Minibinder design against a Paracoccaceae [ribosomal protein S18]-alanine N-acetyltransferase

Target sequence: MMQPGVHVSAVPGCFAMGRLVLDELEILTVACAVEAQRRGLARQVMLSLFEPSAVLGARSVFLEVAADNVPALGLYKSLEFEQVGRRSGYYQRRDGTKCDALILRKSLT

Starting binder, the first reference: SNKLSGKFEYIHFGFGGMSKERMKEKIREMFRAMLKKIKNIKDEKIKKALEKAFSAFKEMLKDEVEEGGISKEEFDKVYEEVVKEVQ

Here is the predicted structure of the unmutated complex.
């Protein structure tokens, strides 16, 4: 049984971490090696977080991601996340440039 | 070798806008969760594969949080503390 707190879904080459609080699952990180991409493993680890969270009463998944993280944005779009917000200049890069954060959400119902 | 290429197709950290102290709390939480997960894996092949992926992830995370003011030395110290905690 999945409990409140941070949960890890993992397969060889790919993992995701989510935090379940009440009826929301927050995605904290996803990391999937290039060698694993041909097997749909990023989607697999994400779905393996969603399904048990939904059983425990989660109604939605949300996350914040840098607007310039094109690969992750593509993954989240394929999982039917939708943009619900934007925080201007939220990421400060070492070279002095700034990047917006996008807030994405997916219904689990 | 069985090492990862050191490249990730997808990598997402979610540390934007955090103070240094909140960032340290988040990386401790991530370390704790992953180390406990690895400890409870019984299949040695799966365990070793996850250890390798996490090691590569930590190297990238170290660079990411340095932008937020956590030195590489400080990062390593936080990791060592959690390792002892989970033992």
């Amino acid at each position: 049984m999945m409990q409140p707190g941070v949960h890890v879904s993992a397969v060889p080459g790919c993992f995701a971490m989510g935090r379940l609080v009440l009826d929301e699952l927050e995605i904290l990180t996803v990391a999937c090696a290039v060698e694993a991409q041909r097997r749909g493993l990023a989607r697999q680890v994400m779905l393996s977080l969603f399904e048990p969270s939904a059983v425990l009463g989660a109604r939605s998944v949300f996350l914040e991601v840098a607007a310039d993280n094109v690969p992750a944005l593509g993954l989240y779009k394929s999982l039917e996340f939708e943009q619900v917000g934007r925080r201007s200049g939220y990421y400060q890069r070492r070279d002095g440039t700034k990047c917006d954060a996008l807030i994405l959400r997916k219904s689990l119902t | 070798s069985n090492k990862l290429s050191g490249k990730f197709e997808y990598i997402h950290f979610g540390f934007g806008g955090m103070s240094k102290e909140r960032m340290k709390e988040k990386i401790r939480e991530m370390f704790r969760a992953m180390l406990k997960k690895i400890k409870n894996i019984k299949d040695e092949k799966i365990k070793k594969a996850l250890e390798k992926a996490f090691s590569a992830f930590k190297e990238m995370l170290k660079d990411e949080v340095e932008e937020g003011g956590i030195s590489k030395e400080e990062f390593d110290k936080v990791y060592e503390e959690v390792v002892k905690e989970v033992q």

All structures and binding effects here were computed, not measured, and may be mistaken.

1. K37F/A49G/F57L ranked worse than the reference. Phe37 in binder helix 1 added target Ala10 to the Val8 contact of the lysine. In helix 2, however, Gly49 lost target Pro12, and Leu57 kept only Phe15 of the Phe15/Thr29/Ala31 patch that Phe57 had covered. Thinner packing may have outweighed the gain.

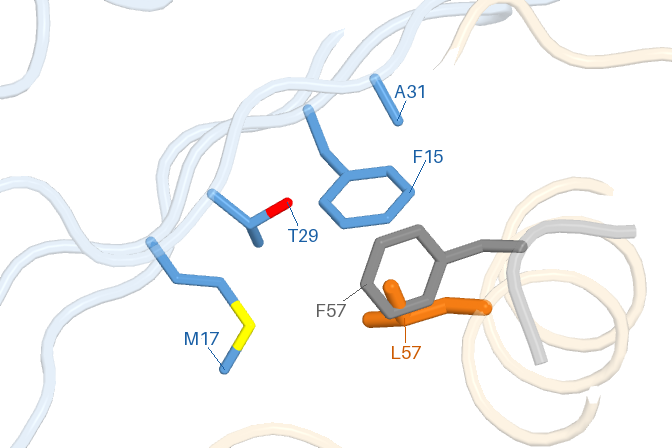
F57L beside target Phe15, Met17, Thr29 and Ala31, with the old side chain gray, the new one orange and target residues blue. Here and below, any dashes link polar atoms that lie close in one sampled model; the text goes by what most predictions agree on, which may be fewer bonds.

2. G16Q, in a binder loop, was predicted to be deleterious. Gln16 kept the backbone hydrogen bond to target Tyr90 and also packed against that residue, but binder Tyr10 lost its backbone pairing with target Cys32. The local contacts did not explain the decline.

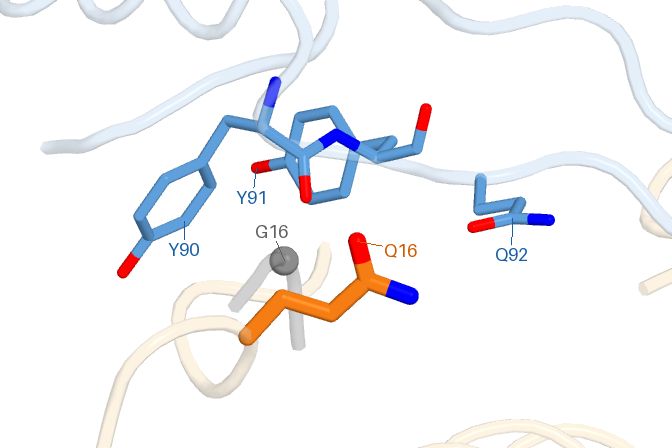
G16Q with target Tyr90, Tyr91 and Gln92.

3. L50R scored far below the reference. Leu50 in binder helix 2 had rested on target Ala10 and Phe15. The arginine touched Ala10 and Val11 and hydrogen-bonded to the Ala10 backbone, but left Phe15, while binder Tyr10 lost target Cys32 and Ala42. A charged group probably suited this nonpolar surface poorly.

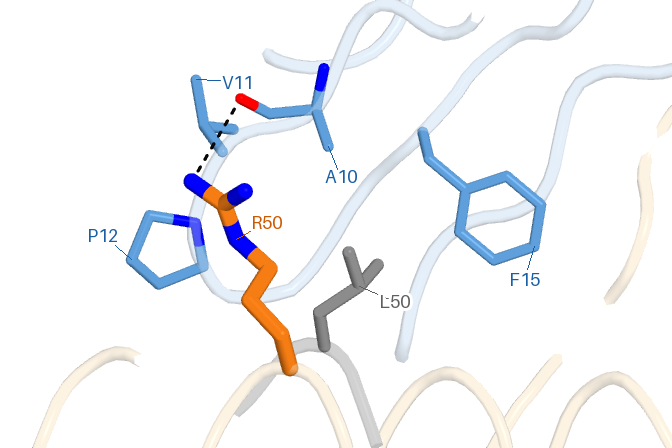
L50R with target Ala10, Val11, Pro12 and Phe15.

4. With E29M, predicted binding was stronger. Glu29 in binder helix 1 had touched target Val6 and formed a salt bridge with Arg19, whereas methionine packed against both. A flexible nonpolar chain on the valine and the arginine's aliphatic stem may have been worth more than an ion pair, which costs desolvation. This variant became the reference.

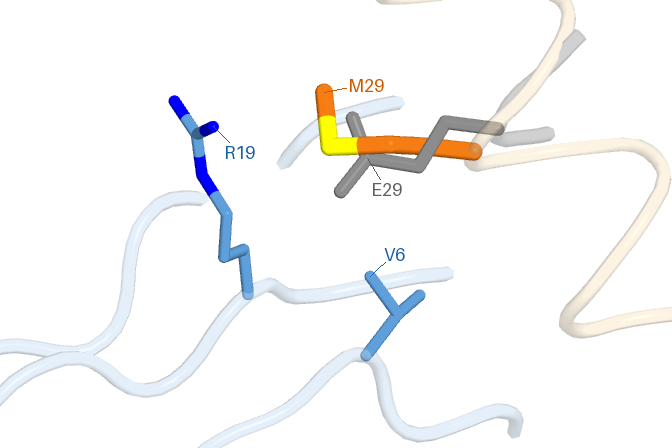
E29M with target Val6 and Arg19.

5. M29E/K37Y/G68K ranked worse. Binder Glu29 traded packing on target Arg19 for the old salt bridge, Tyr37 reached target Ala10 as well as Val8, and position 68 made no lasting contact either way. The binder strand also lost backbone bonds to target Val30 and Cys32. Undoing the beneficial methionine was a likely contributor.

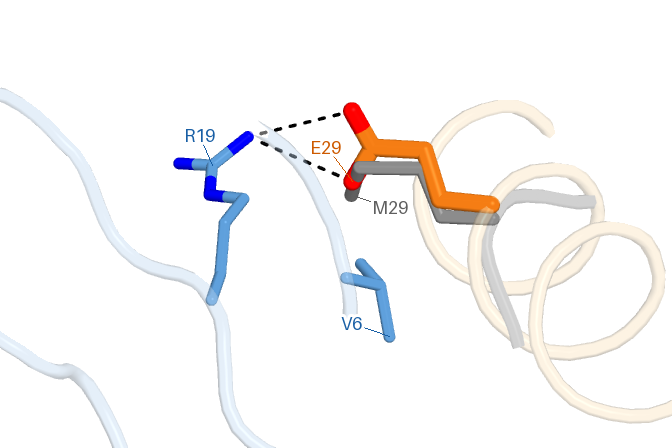
M29E with target Val6 and Arg19.

6. K26R was predicted to be neutral. In binder helix 1, arginine kept the lysine's packing on target Leu28 but not its hydrogen bond to that residue's backbone. It formed a salt bridge with target Glu26 while approaching the like-charged Arg19, so gains and costs may have cancelled.

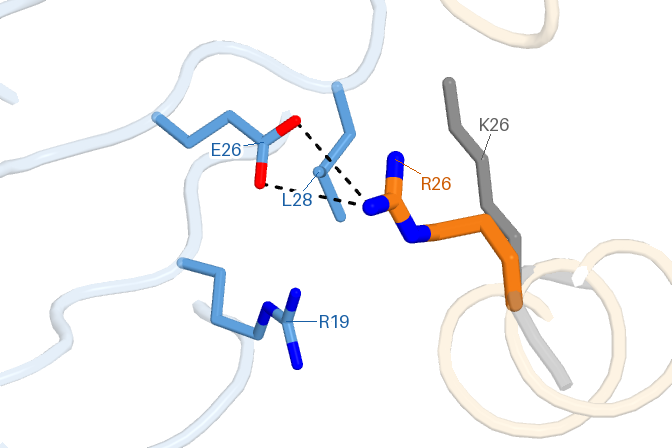
K26R with target Arg19, Glu26 and Leu28.

7. Y10T/A53L/E67F scored above the reference and replaced it. On the binder strand, Thr10 kept the backbone bond to target Cys32 and touched Ala72 in place of tyrosine's packing on Cys32, Ala42, Pro71 and Leu75. In helix 2, Leu53 covered target Gly13, Cys14 and Phe15, where alanine had only grazed Phe15. Phe67 gave up a salt bridge to target Arg94 and lay along Gln92, Arg93 and Arg94. Broader packing by helix 2 was a plausible cause, though no substitution was tested alone.

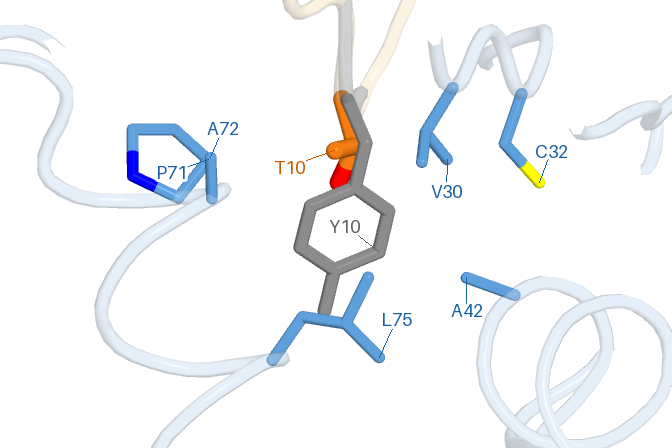
Y10T with target Val30, Cys32, Ala42, Pro71, Ala72 and Leu75.

8. G16E ranked level with the reference. The binder loop exchanged glycine's backbone hydrogen bond to target Tyr90 for glutamate packing on Tyr91. As with glutamine earlier, adding a side chain here brought no predicted advantage.

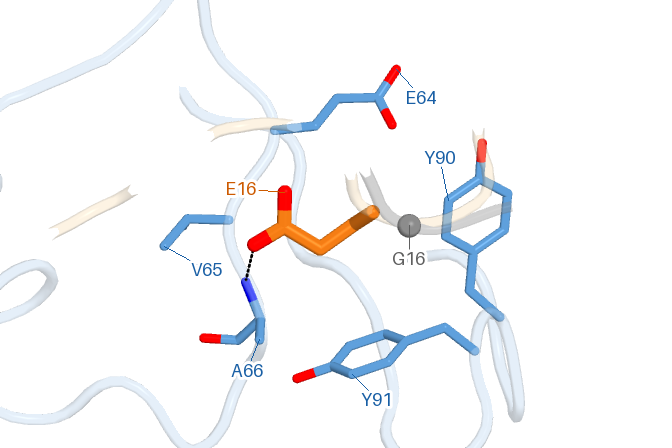
G16E with target Glu64, Val65, Ala66, Tyr90 and Tyr91.

9. Predicted binding was weaker for K7R/M29E/K37Y. Binder Arg7 lost the backbone pairing with target Val34, only brushing it and Cys32. Glu29 again swapped packing on target Arg19 for a salt bridge, and Tyr37 again added target Ala10. Either of the first two changes could have been responsible.

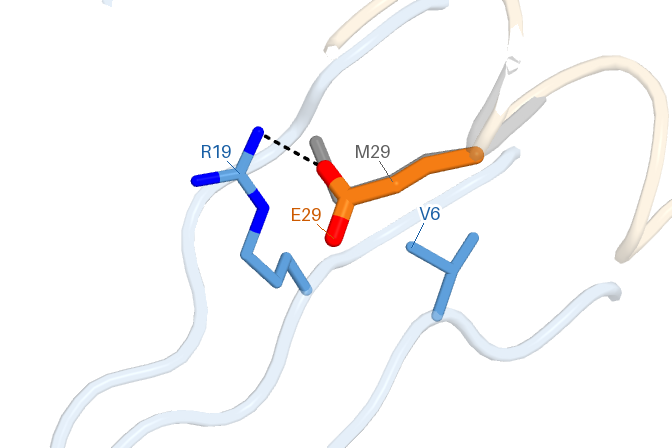
M29E with target Val6 and Arg19.

10. T10V/I11M/H12F, all on the binder strand, scored below the reference. His12 had packed against target Leu63, Val65 and Tyr76 and hydrogen-bonded to Tyr76 and the Glu64 backbone, with its own backbone bonded to Thr29 and Val30. Phenylalanine, whose ring lacks polar atoms, merely packed on Thr29. Val10 lost the bond to target Cys32, while Met11 left Asn69, paired with Val30 and touched Ala72 and Leu75. The strand appeared to have slipped out of register.

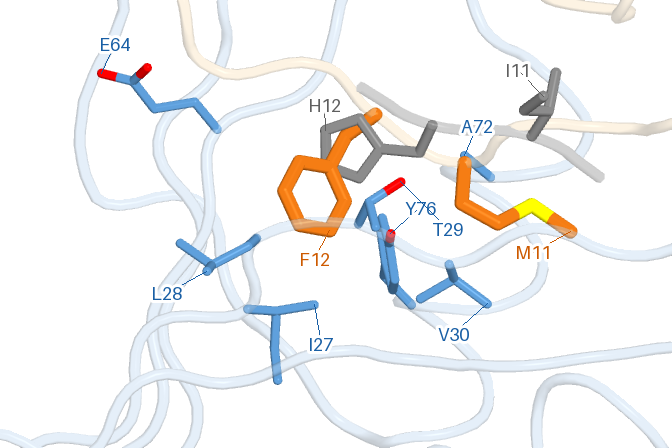
H12F and I11M with target Ile27, Leu28, Thr29, Val30, Glu64, Ala72 and Tyr76.

11. G17F/M29F/F67I was predicted to be deleterious. Phe17 in the binder loop gained backbone pairing and packing with target Tyr90, which glycine had scarcely reached. But Phe29 kept target Val6 without Arg19, and Ile67 kept Arg94 without Gln92 or Arg93. Reduced coverage by both helices may have dominated.

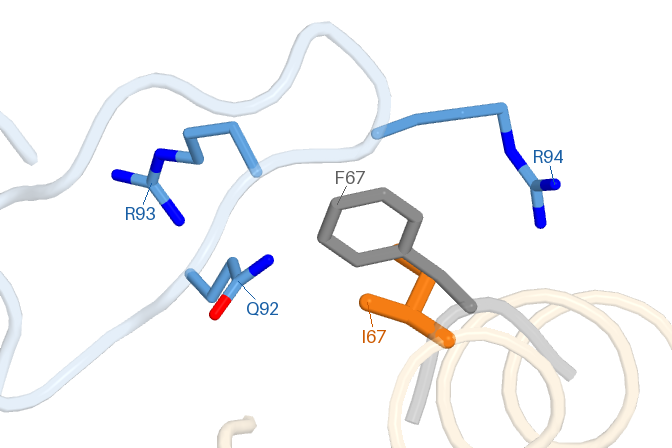
F67I with target Gln92, Arg93 and Arg94.

12. F8Y/A33N/F54I ranked far worse. Binder Tyr8 moved from target Ala31 and Cys32 to Ala33, Asn33 put a polar group against target Val6, and Ile54 lost the contact that phenylalanine had made with target Phe15. Binder Met34 and Phe57 also shed contacts, suggesting a wider disturbance of nonpolar packing.

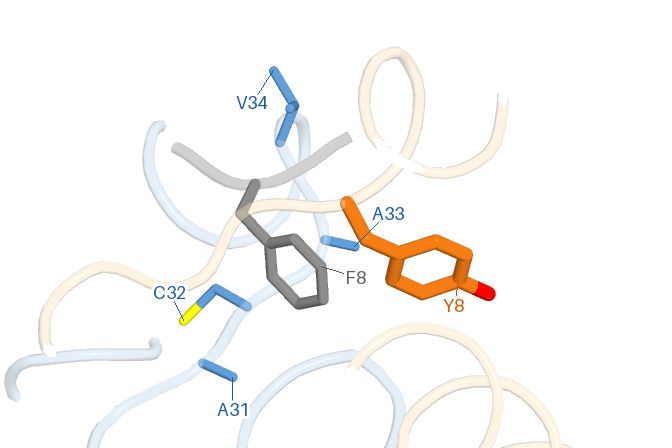
F8Y with target Ala31, Cys32, Ala33 and Val34.

13. Predicted binding was far weaker with G14L/L53K/F54S. The variant could not be placed reliably on the target, so its contacts were unknown. Binder Gly14 had made only glancing contacts, but Leu53 and Phe54 had both packed on target Phe15. Making them charged and polar probably removed an important hydrophobic patch.

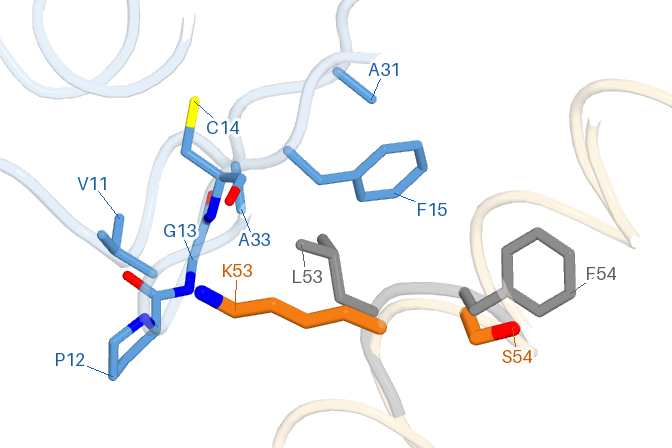
L53K and F54S, laid onto the earlier design's pose, with target Val11, Pro12, Gly13, Cys14, Phe15, Ala31 and Ala33.

14. K37W scored about the same as the reference. Like the other aromatics tried at this helix 1 position, tryptophan extended the contact from target Val8 to Ala10. That extra reach alone was apparently worth little.

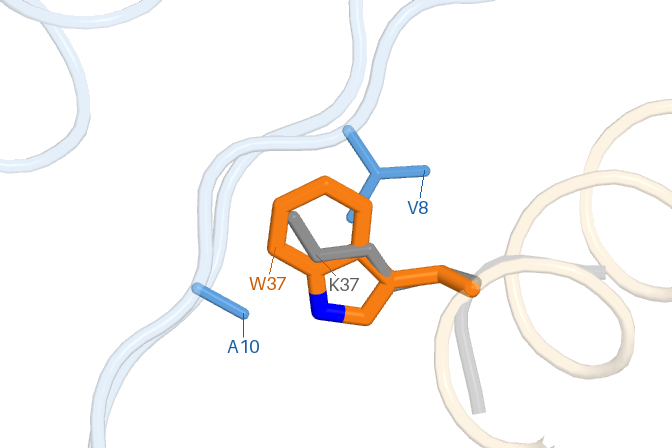
K37W with target Val8 and Ala10.

15. G14V left predicted binding essentially unchanged. Glycine in this binder loop had lightly touched target Leu28, Glu64 and Tyr91, and valine packed on Leu28. There seemed to be room for a small branched side chain, but no reward.

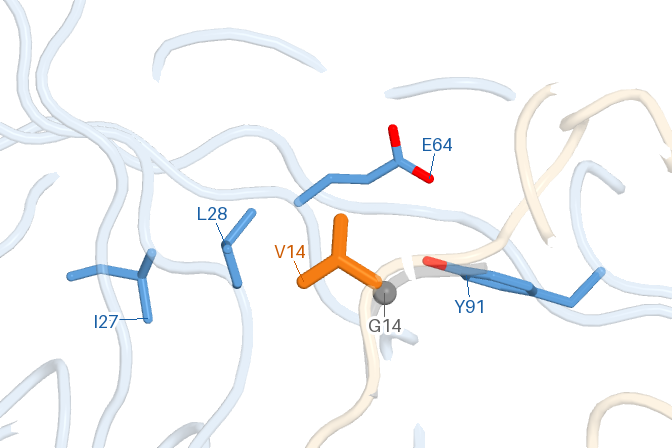
G14V with target Ile27, Leu28, Glu64 and Tyr91.

16. K26R/K37Y/F57Y was predicted to be beneficial and was carried forward as the reference. Binder Arg26 formed a salt bridge with target Glu26, Tyr37 spanned target Val8 and Ala10, and Gly14 gained backbone pairing with target Leu28. Tyr57 preserved the ring packing on target Phe15, Thr29 and Ala31 and added a hydrogen bond to Thr29. Since K26R and an aromatic at 37 had each been neutral alone, F57Y was the likeliest contributor, although it was never isolated.

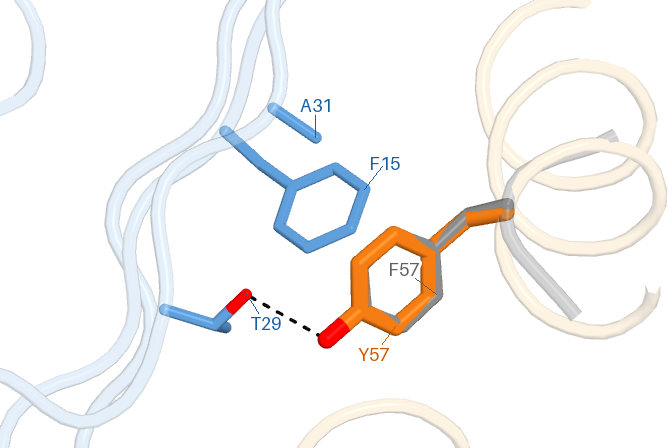
F57Y with target Phe15, Thr29 and Ala31.

17. S5K/H12L/M29E scored below the reference. Binder position 5 had no persistent contact before or after, and Glu29 again replaced packing on target Arg19 with a salt bridge. Leu12 lost the histidine's hydrogen bonds and packing, only skimming target Leu28, Thr29 and Tyr91, and binder Thr10 came unpaired from target Cys32. As with phenylalanine, a nonpolar residue at 12 seemed unable to anchor the strand.

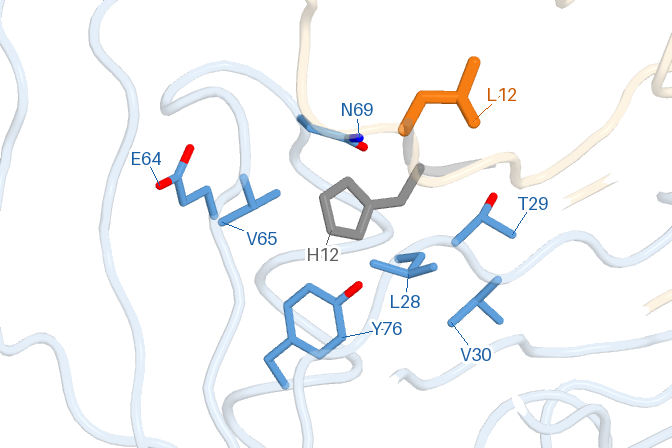
H12L with target Leu28, Thr29, Val30, Glu64, Val65, Asn69 and Tyr76.

18. R26D/E64K/F67M ranked worse. Binder Asp26 formed a salt bridge with target Arg19 but lost Glu26 and Leu28. Met67 retained only target Gln92, and binder position 64 still had no stable contact. The binder shifted and lost backbone bonds to target Cys32 and Val34, for which the new ion pair apparently did not compensate.

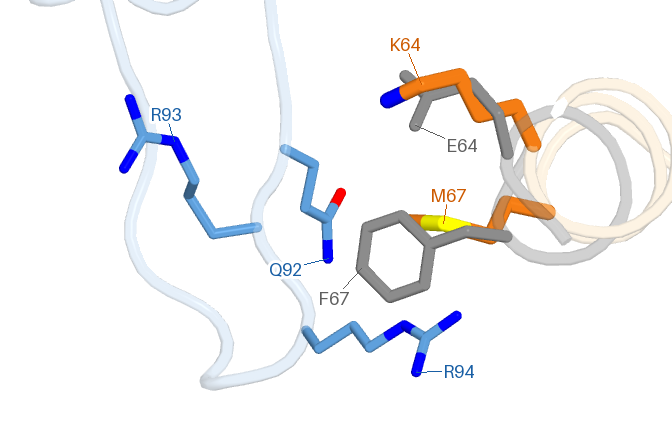
F67M and E64K with target Gln92, Arg93 and Arg94.

The best design was variant 16, which carried Y10T/K26R/E29M/K37Y/A53L/F57Y/E67F relative to the start. It ranked far better than the starting binder, and its interface was predicted with confidence.

Final sequence: SNKLSGKFETIHFGFGGMSKERMKERIRMMFRAMLKYIKNIKDEKIKKALEKLFSAYKEMLKDEVEFGGISKEEFDKVYEEVVKEVQ

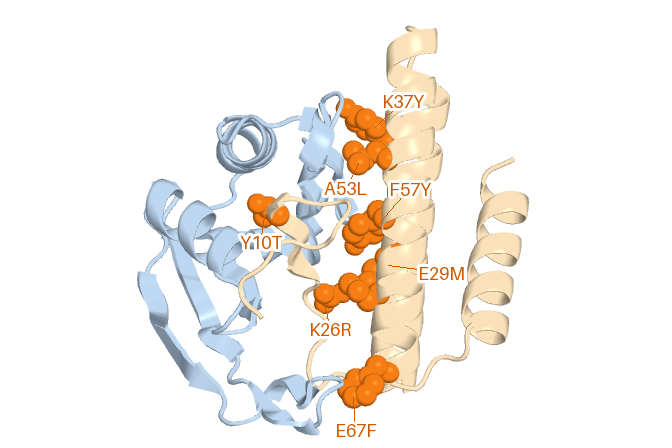
The final complex, with the target pale blue, the binder pale orange and side chains that differ from the start as orange spheres.

The predictions favored a binder whose residues 7 to 12 paired through the backbone with target Val30, Cys32 and Val34. Threonine was sufficient at 10, while histidine at 12 supplied both packing and hydrogen bonds among target Leu63, Glu64, Val65 and Tyr76. Variants with nonpolar replacements for that histidine lost the network and ranked worse.

Around target Ala10 and Phe15, the predictions favored substantial hydrophobic side chains: binder Leu50, Leu53 and Phe54, plus a tyrosine at 57 that could also bond to target Thr29, with Phe8 on nearby target Ala31 and Cys32. Methionine at binder 29, against target Val6 and Arg19, was the only substitution predicted to help on its own. Phenylalanine at 67 covered target Gln92 to Arg94 more fully than isoleucine or methionine. Binder position 26 accepted lysine or arginine, and extra bulk at 14, 16 or 37 gave no gain alone.

The predictions argued against charge at binder 50 and, less directly because the substitutions came in groups, against smaller or charged residues near target Phe15. They also disfavored giving up packing for a salt bridge to target Arg19.